The starting design is a nanobody modelled against a DUF2750 domain-containing protein from Bacillales, with all three CDR loops touching the target. Every structure and binding outcome here comes from computation rather than experiment.

Target: MKFIKKFVNKYFSNDMDIFADRLGYCTWSEAKADTFHIFIQPPDLDWYITKLPDNSWAVWNEEGYSPFAFQIFPTWYEAIRTLRNVFEEGNIPEEYWGPEGYENGDDPFSKLPDKSKKIKF

Starting binder: EVQLVESGGGVVQPGGSLRLSCAASGFTLKYFAMYWYRQAAGIERELIATISSSGRTFYVDSVKGRFTISRDNSENTMYLQMNSLRAEDTGLYYCARFRLLLPFGTYWGQGTLVTVSS

Predicted starting complex, target first:
């Protein structure tokens, strides 16, 4: 798959295990099993969210280099609200950052990501 | 500390050209998406152009074909080449980068003023 191949080819695997450790996992393989792809910000910035073992939510993207920066939110609502506020402050058109797999008119604040949004390697 | 410093603004006649610069420090520019915004008096800042970490570009319709975003990674600097300038391009121009640290938000420069008048 194009995005999985790009992700793996771009990063050294030990660096991803360090990122996983910062998220509270032993390995990247364990962390990615709880990680969802949620948004594309134009032109090609992918946003991910990881549901952590303590049921909080880590938001991150592939900017910079691994280990990536992330921010933790207690709830899905707070994570998504924060992203929407940033995009609204920047006047980024919603058609460019809408969550994948959500129907037109869905409210992502009320609809958690499902297994279809998990990243696959 | 992340800092963004714009320069290159000035007064230009309609149809003229300007090249803006955004000097970045505190981070390596090539690993981040970088943005140009502009703000006319009395309205909100608007996104006008993006260059991604992969080098792909995006332009809003009002500047497409007239403005070109680029970067020089060896100088850690992003540019905006503005051609065929119009009166409606007058405003304060900002470069920006996302901040994934508390608080979640955006790093902004101080802006550089572009005035298009005859």
């Amino acid at each position: 798959m194009k995005f999985i191949k790009k992700f793996v080819n771009k990063y050294f695997s030990n660096d991803m295990d360090i990122f996983a450790d910062r998220l509270g996992y032993c390995t990247w393989s364990e962390a990615k099993a709880d990680t969802f792809h949620i948004f594309i910000q134009p032109p090609d910035l992918d946003w991910y969210i990881t549901k952590l073992p303590d049921n909080s939510w880590a938001v991150w993207n592939e900017e910079g280099y691994s280990p990536f920066a992330f921010q933790i939110f207690p709830t899905w609502y707070e994570a998504i609200r924060t992203l929407r506020n940033v995009f609204e402050e920047g006047n980024i058109p919603e058609e460019y950052w809408g969550p994948e797999g959500y129907e037109n008119g869905d409210d992502p604040f009320s609809k958690l990501p499902d297994k279809s949004k998990k990243i696959k390697f | 500390e992340v800092q963004l410093v714009e320069s290159g603004g000035g007064v230009v006649q309609p149809g003229g050209s300007l090249r803006l610069s955004c000097a970045a420090s505190g981070f390596t520019l090539k690993y981040f998406a970088m943005y140009w915004y502009r703000q006319a008096a009395g309205i909100e800042r608007e996104l006008i152009a993006t260059i991604s970490s992969s080098g792909r570009t995006f332009y809003v319709d009002s500047v497409k074909g007239r403005f070109t975003i680029s970067r020089d990674n060896s100088e850690n600097t992003m540019y905006l080449q503005m051609n065929s300038l119009r009166a409606e391009d007058t405003g304060l121009y900002y470069c920006a980068r996302f901040r994934l640290l508390l608080p979640f938000g955006t790093y902004w420069g101080q802006g550089t003023l572009v005035t298009v008048s005859s």

Numbering is sequential along each chain, not by an antibody scheme. The binder's CDR1 lies along the target's Glu63–Gly64–Tyr65 loop, and CDR2 covers target Pro43 and Asp44. CDR3 rests on a largely hydrophobic surface around target Trp47, Val59 and Val86, while the framework reaches target Gly90 and Asn91.

Introduce Phe32His, Ala33Lys, Phe104Tyr and Gly105Trp into the binder, and predicted binding falls sharply. The candidate has no reliable pose. Binder Phe104 originally sits among target Trp47, Val59, Phe73 and Leu83, where a hydroxyl may be unwelcome, but no single substitution can be blamed. The starting design remains the parent sequence, the best so far on which candidates are built.

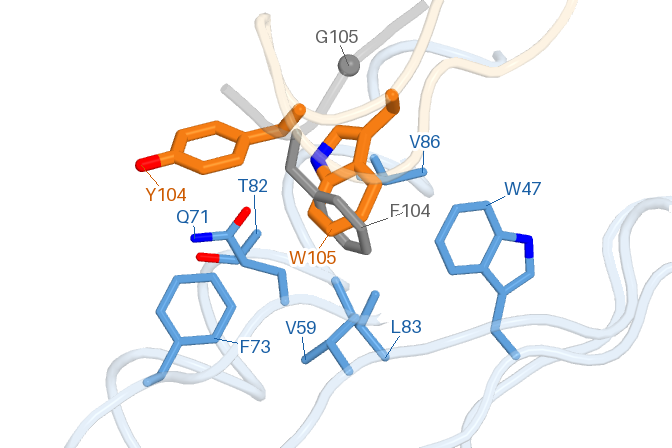
Phe104Tyr and Gly105Trp, with old side chains gray, new ones orange, and target residues including Trp47, Val59 and Val86 blue. Dashes in these pictures mark polar contacts in a single prediction; the description keeps to bonds found in a majority of the models.

The complex bearing Leu29Ile, Leu100Gly, Pro103Ser and Gly105Asn is predicted to be looser than with the parent sequence. Its geometry is uncertain. Glycine removes the binder side chain that lay against target Trp47 and Asn61, and losing proline may further slacken CDR3, though these effects are not separated.

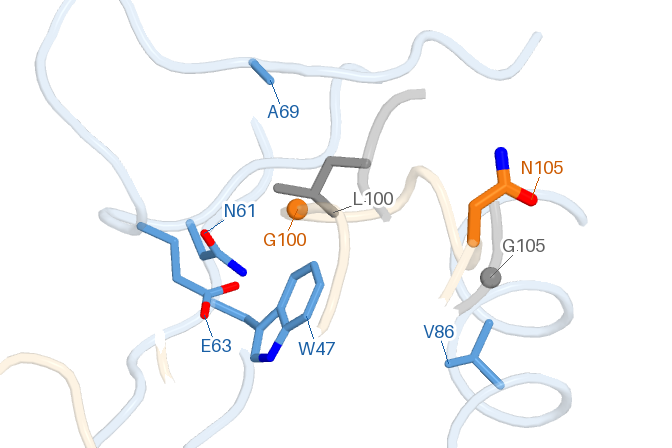
Leu100Gly and Gly105Asn, laid onto the earlier pose, near target Trp47, Asn61 and Val86.

Scoring Phe32Arg suggests poorer binding to the target. The binder's phenylalanine rests against target Glu63 and Gly64. Arginine might seem a natural partner for the glutamate, yet no dependable pose emerges to support a salt bridge.

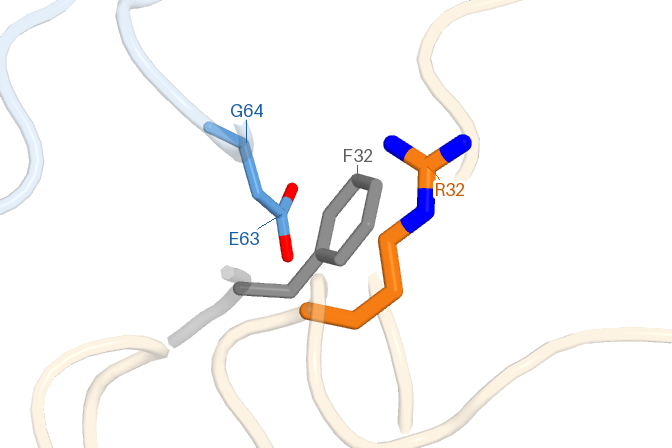
Phe32Arg beside target Glu63 and Gly64.

Introduce Phe32Lys and the result is a decline in predicted binding, again without a settled pose. Two flexible cations now trail phenylalanine, suggesting that a flat ring against this target loop is worth more than a complementary charge.

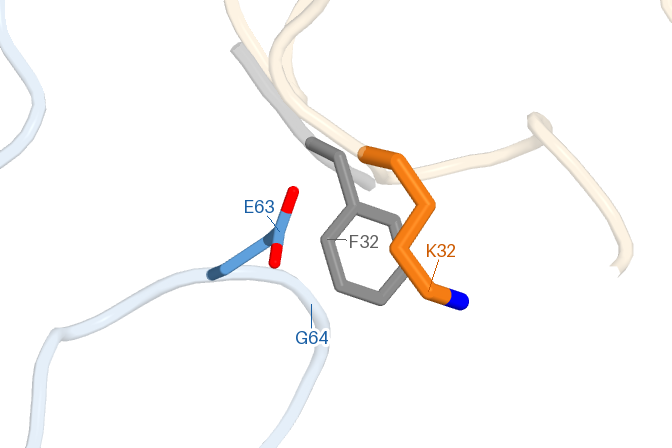
Phe32Lys beside target Glu63 and Gly64.

With Tyr31Thr, the modelled complex is likely looser than with the parent sequence. Binder Tyr31 leans on target Gly64 and Tyr65 and shares a backbone hydrogen bond with Gly64. The candidate cannot be placed reliably, but short, branched threonine probably covers less of that surface.

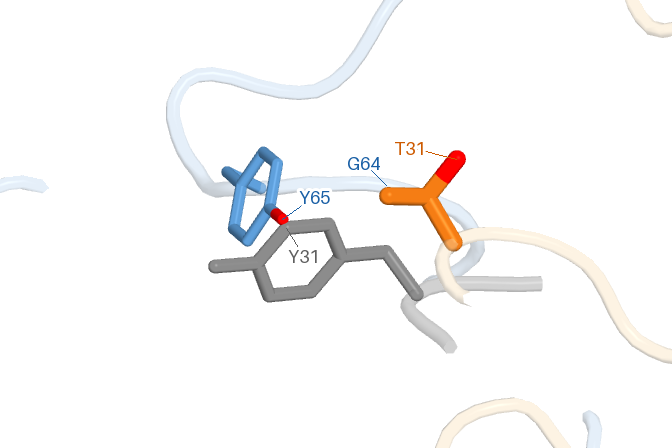
Tyr31Thr next to target Gly64 and Tyr65.

Scoring Phe32Gln, Phe98Tyr, Phe104Arg and Gly105Tyr together predicts much poorer binding. In the parent sequence, Phe98 and Phe104 both touch target Trp47 and Val86. Putting a hydroxyl and a charge into that greasy region could be costly, although the pose is unresolved and the substitutions are confounded.

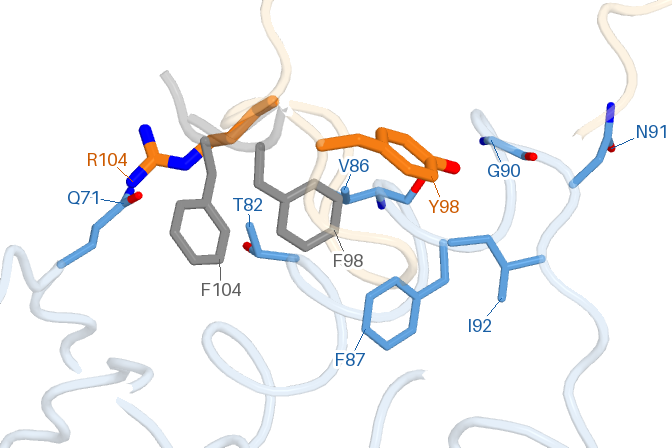
Phe104Arg and Phe98Tyr, laid onto the earlier pose, near target Gln71, Val86 and Phe87.

Introduce Ala33Ser and what you get is an improvement in predicted binding. Both residues hydrogen-bond to target Glu63 through their backbone, so the contacts do not explain the gain. A small hydroxyl may simply suit the neighbouring carboxylate. This candidate becomes the parent sequence.

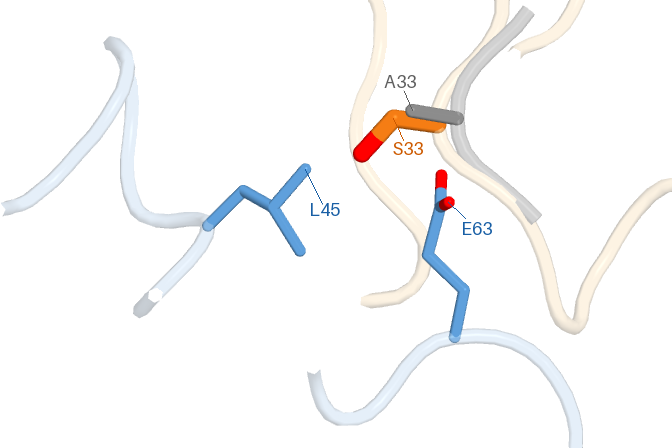
Ala33Ser with target Leu45 and Glu63.

The complex carrying Leu102Pro is expected to be far looser than with the parent sequence. Binder Leu102 touches target Gln71, whereas the proline candidate finds no trustworthy placement. Proline restricts the backbone, which may disturb CDR3 in the context of its present neighbours.

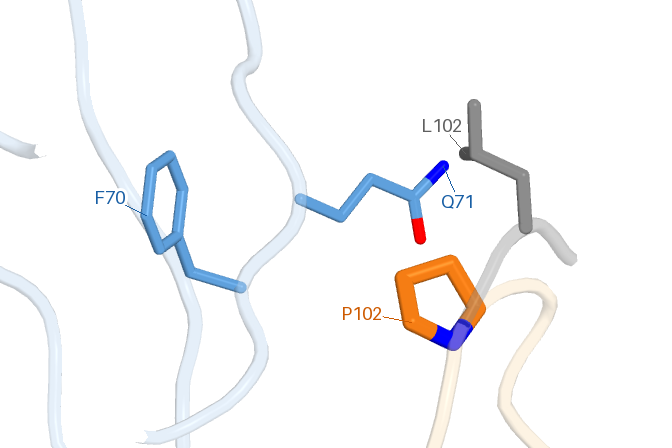
Leu102Pro near target Phe70 and Gln71.

Scoring Arg56Tyr suggests weaker binding. The binder's arginine lies against target Pro43, and tyrosine keeps that contact while adding Asp44. The extra packing does not account for the decline; losing a positive charge near the aspartate might.

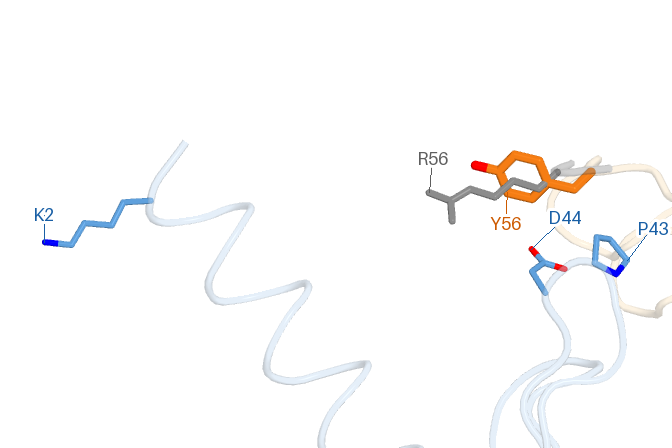
Arg56Tyr with target Lys2, Pro43 and Asp44.

Introduce Tyr31Gln, Phe58Ile, Phe98Ile and Pro103Leu, and computed binding drops steeply. No clear pose remains. The binder loses rings at three separate sites: Tyr31 against target Tyr65, Phe58 against target Pro42, Pro43 and Tyr96, and Phe98 against the target's Trp47 region. Any of these, or the lost proline, could contribute.

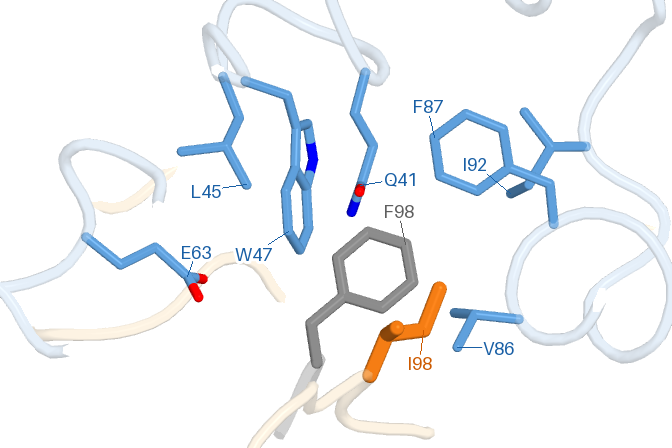
Phe98Ile among target Gln41, Trp47, Val86 and Phe87.

With Leu102Asn, the modelled complex is about as tight as with the parent sequence. Leucine's contact with target Gln71 disappears and asparagine finds no lasting replacement, so that contact appears to contribute little. The substitution is not carried forward.

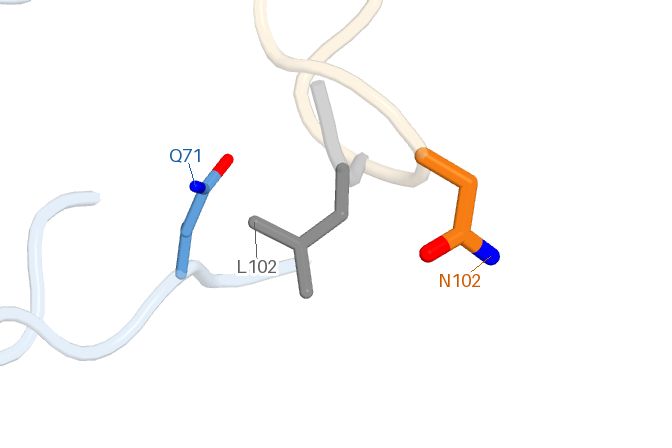
Leu102Asn beside target Gln71.

Scoring Tyr31Ala predicts much poorer binding. The pose is uncertain. Alanine could in principle retain the backbone hydrogen bond to target Gly64, but cannot replace the ring against Gly64 and Tyr65. Together with threonine's result, this points to the tyrosine side chain as important.

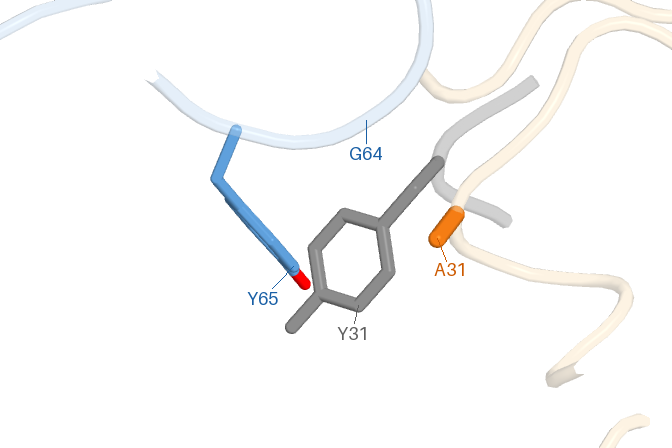
Tyr31Ala next to target Gly64 and Tyr65.

Introduce Ser33Ala, Arg56Gly, Phe98Pro and Leu100Phe, and the prediction is a large decline in binding. The candidate, which cannot be positioned with confidence, reverses the helpful serine substitution, strips a side chain from beside target Pro43 and alters two residues touching target Trp47. Their individual shares are unknown.

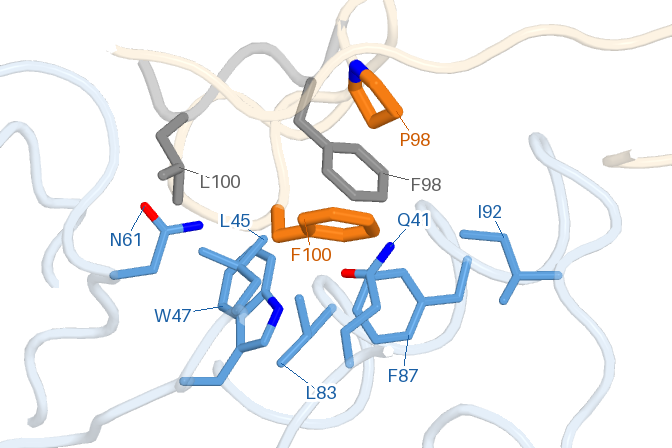
Leu100Phe and Phe98Pro, laid onto the earlier pose, near target Gln41, Trp47 and Asn61.

The complex bearing Phe98Leu, Leu101Thr, Leu102Pro and Thr106Phe is predicted to be far tighter than with the parent sequence. Binder Leu98 keeps target Trp47 but gives up the phenylalanine's reach to Val86, Phe87 and Ile92. Where binder Thr106 only grazed target Val86, Phe106 lies against Val86, Glu89 and Gly90, and its backbone hydrogen-bonds to Glu89. Binder position 101 goes from marginal contact to none that persists, and Pro102 maintains the contact with target Gln71.

Nearby, binder Phe104 trades target Thr82 and Val86 for Phe70, binder Leu100 gains target Glu63, and framework Trp108 hydrogen-bonds to target Glu89. CDR3 seems to repack as a unit, with a new ring covering the target helix, though no substitution can be credited alone. Leu102Pro, very damaging by itself, is accommodated in this setting. All four substitutions enter the parent sequence.

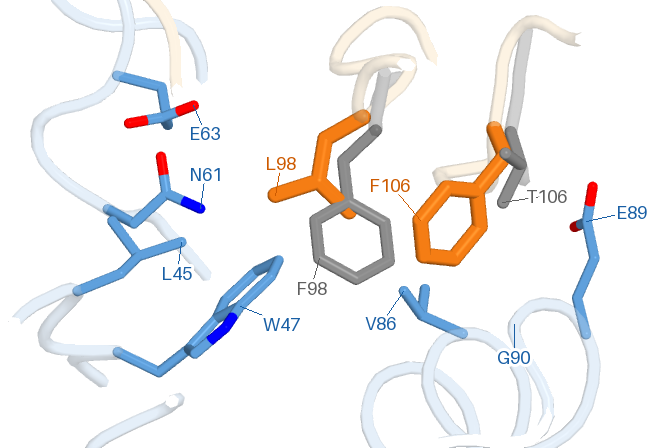
Phe98Leu and Thr106Phe with target Trp47, Val86, Glu89 and Gly90.

Scoring Ser53Lys suggests better binding to the target. The binder's serine only brushes target Glu63, while the longer lysine hydrogen-bonds to the backbone of Glu62 and Gly64. Its ammonium group suits carbonyl oxygens and may steady this loop against CDR1, where binder Thr28 gains a backbone hydrogen bond to target Tyr65 and binder Phe32 now touches the same residue. Lys53 is carried forward.

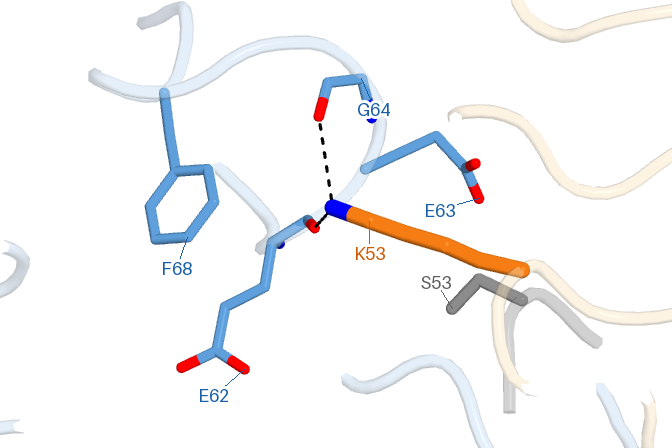
Ser53Lys with target Glu62, Glu63, Gly64 and Phe68.

Introduce Leu98Pro and predicted binding declines greatly. In the parent sequence, Leu98 now meets target Gln41, Trp47 and Glu63; proline touches Leu45 instead. New contacts appear elsewhere, including binder Phe106 against target Gln41, but binder Thr28 and Tyr31 lose their backbone hydrogen bonds to target Tyr65 and Gly64. A constraint in CDR3 may therefore shift the binder enough to unseat part of CDR1. Leu98 stays.

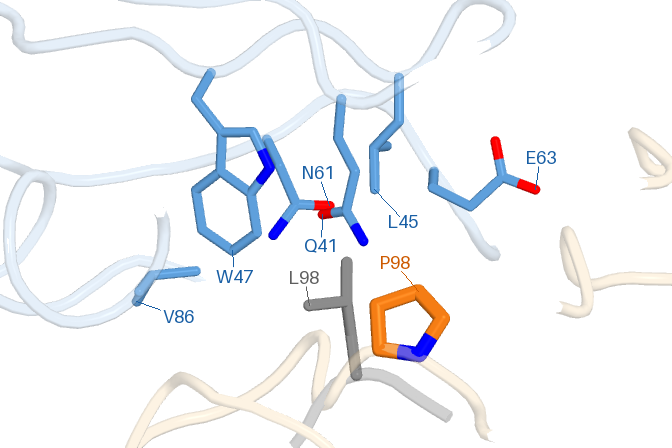
Leu98Pro among target Gln41, Leu45, Trp47 and Glu63.

The best design overall carries Ala33Ser, Ser53Lys, Phe98Leu, Leu101Thr, Leu102Pro and Thr106Phe. It has a confidently modelled interface and is predicted to bind far better than the starting design.

Final binder: EVQLVESGGGVVQPGGSLRLSCAASGFTLKYFSMYWYRQAAGIERELIATISKSGRTFYVDSVKGRFTISRDNSENTMYLQMNSLRAEDTGLYYCARLRLTPPFGFYWGQGTLVTVSS

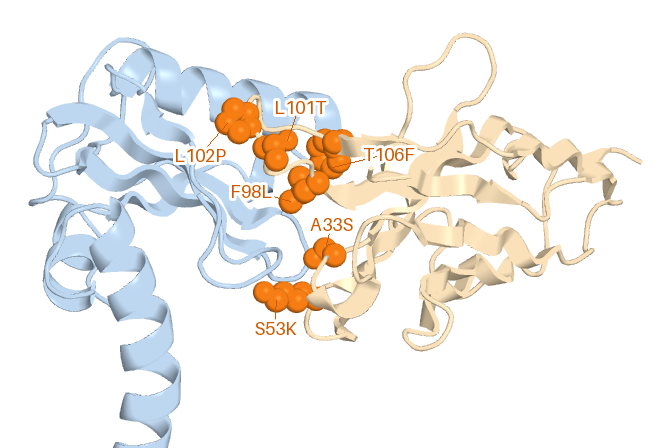
The whole final complex, with the target pale blue, the binder pale orange and side chains that differ from the start as orange spheres.

Along the target's Glu62–Tyr65 loop, the predictions favor aromatic cover combined with hydrogen-bond donors. That means rings at binder positions 31 and 32, a lysine at 53 reaching the target backbone, and a serine at 33, whose side chain also bonds to target Glu63 in the final model. Around target Pro43 and Asp44, the best design keeps binder Phe58 for packing and Ser52 and Ser54 for hydrogen bonds, although none is tested alone. Arginine is preferred to tyrosine at binder position 56.

Across target Trp47 and the adjoining helix, the predictions favor a hydrophobic CDR3 combination: binder Leu98 and Phe104 against Trp47, and binder Phe106 against target Glu89 and Gly90. They argue against shrinking binder Tyr31, placing a cation at 32 or putting proline at 98, and, less certainly, against polar replacements for Phe104. Proline at 102 is favored only as part of the remodelled loop, so CDR3 substitutions are best judged together.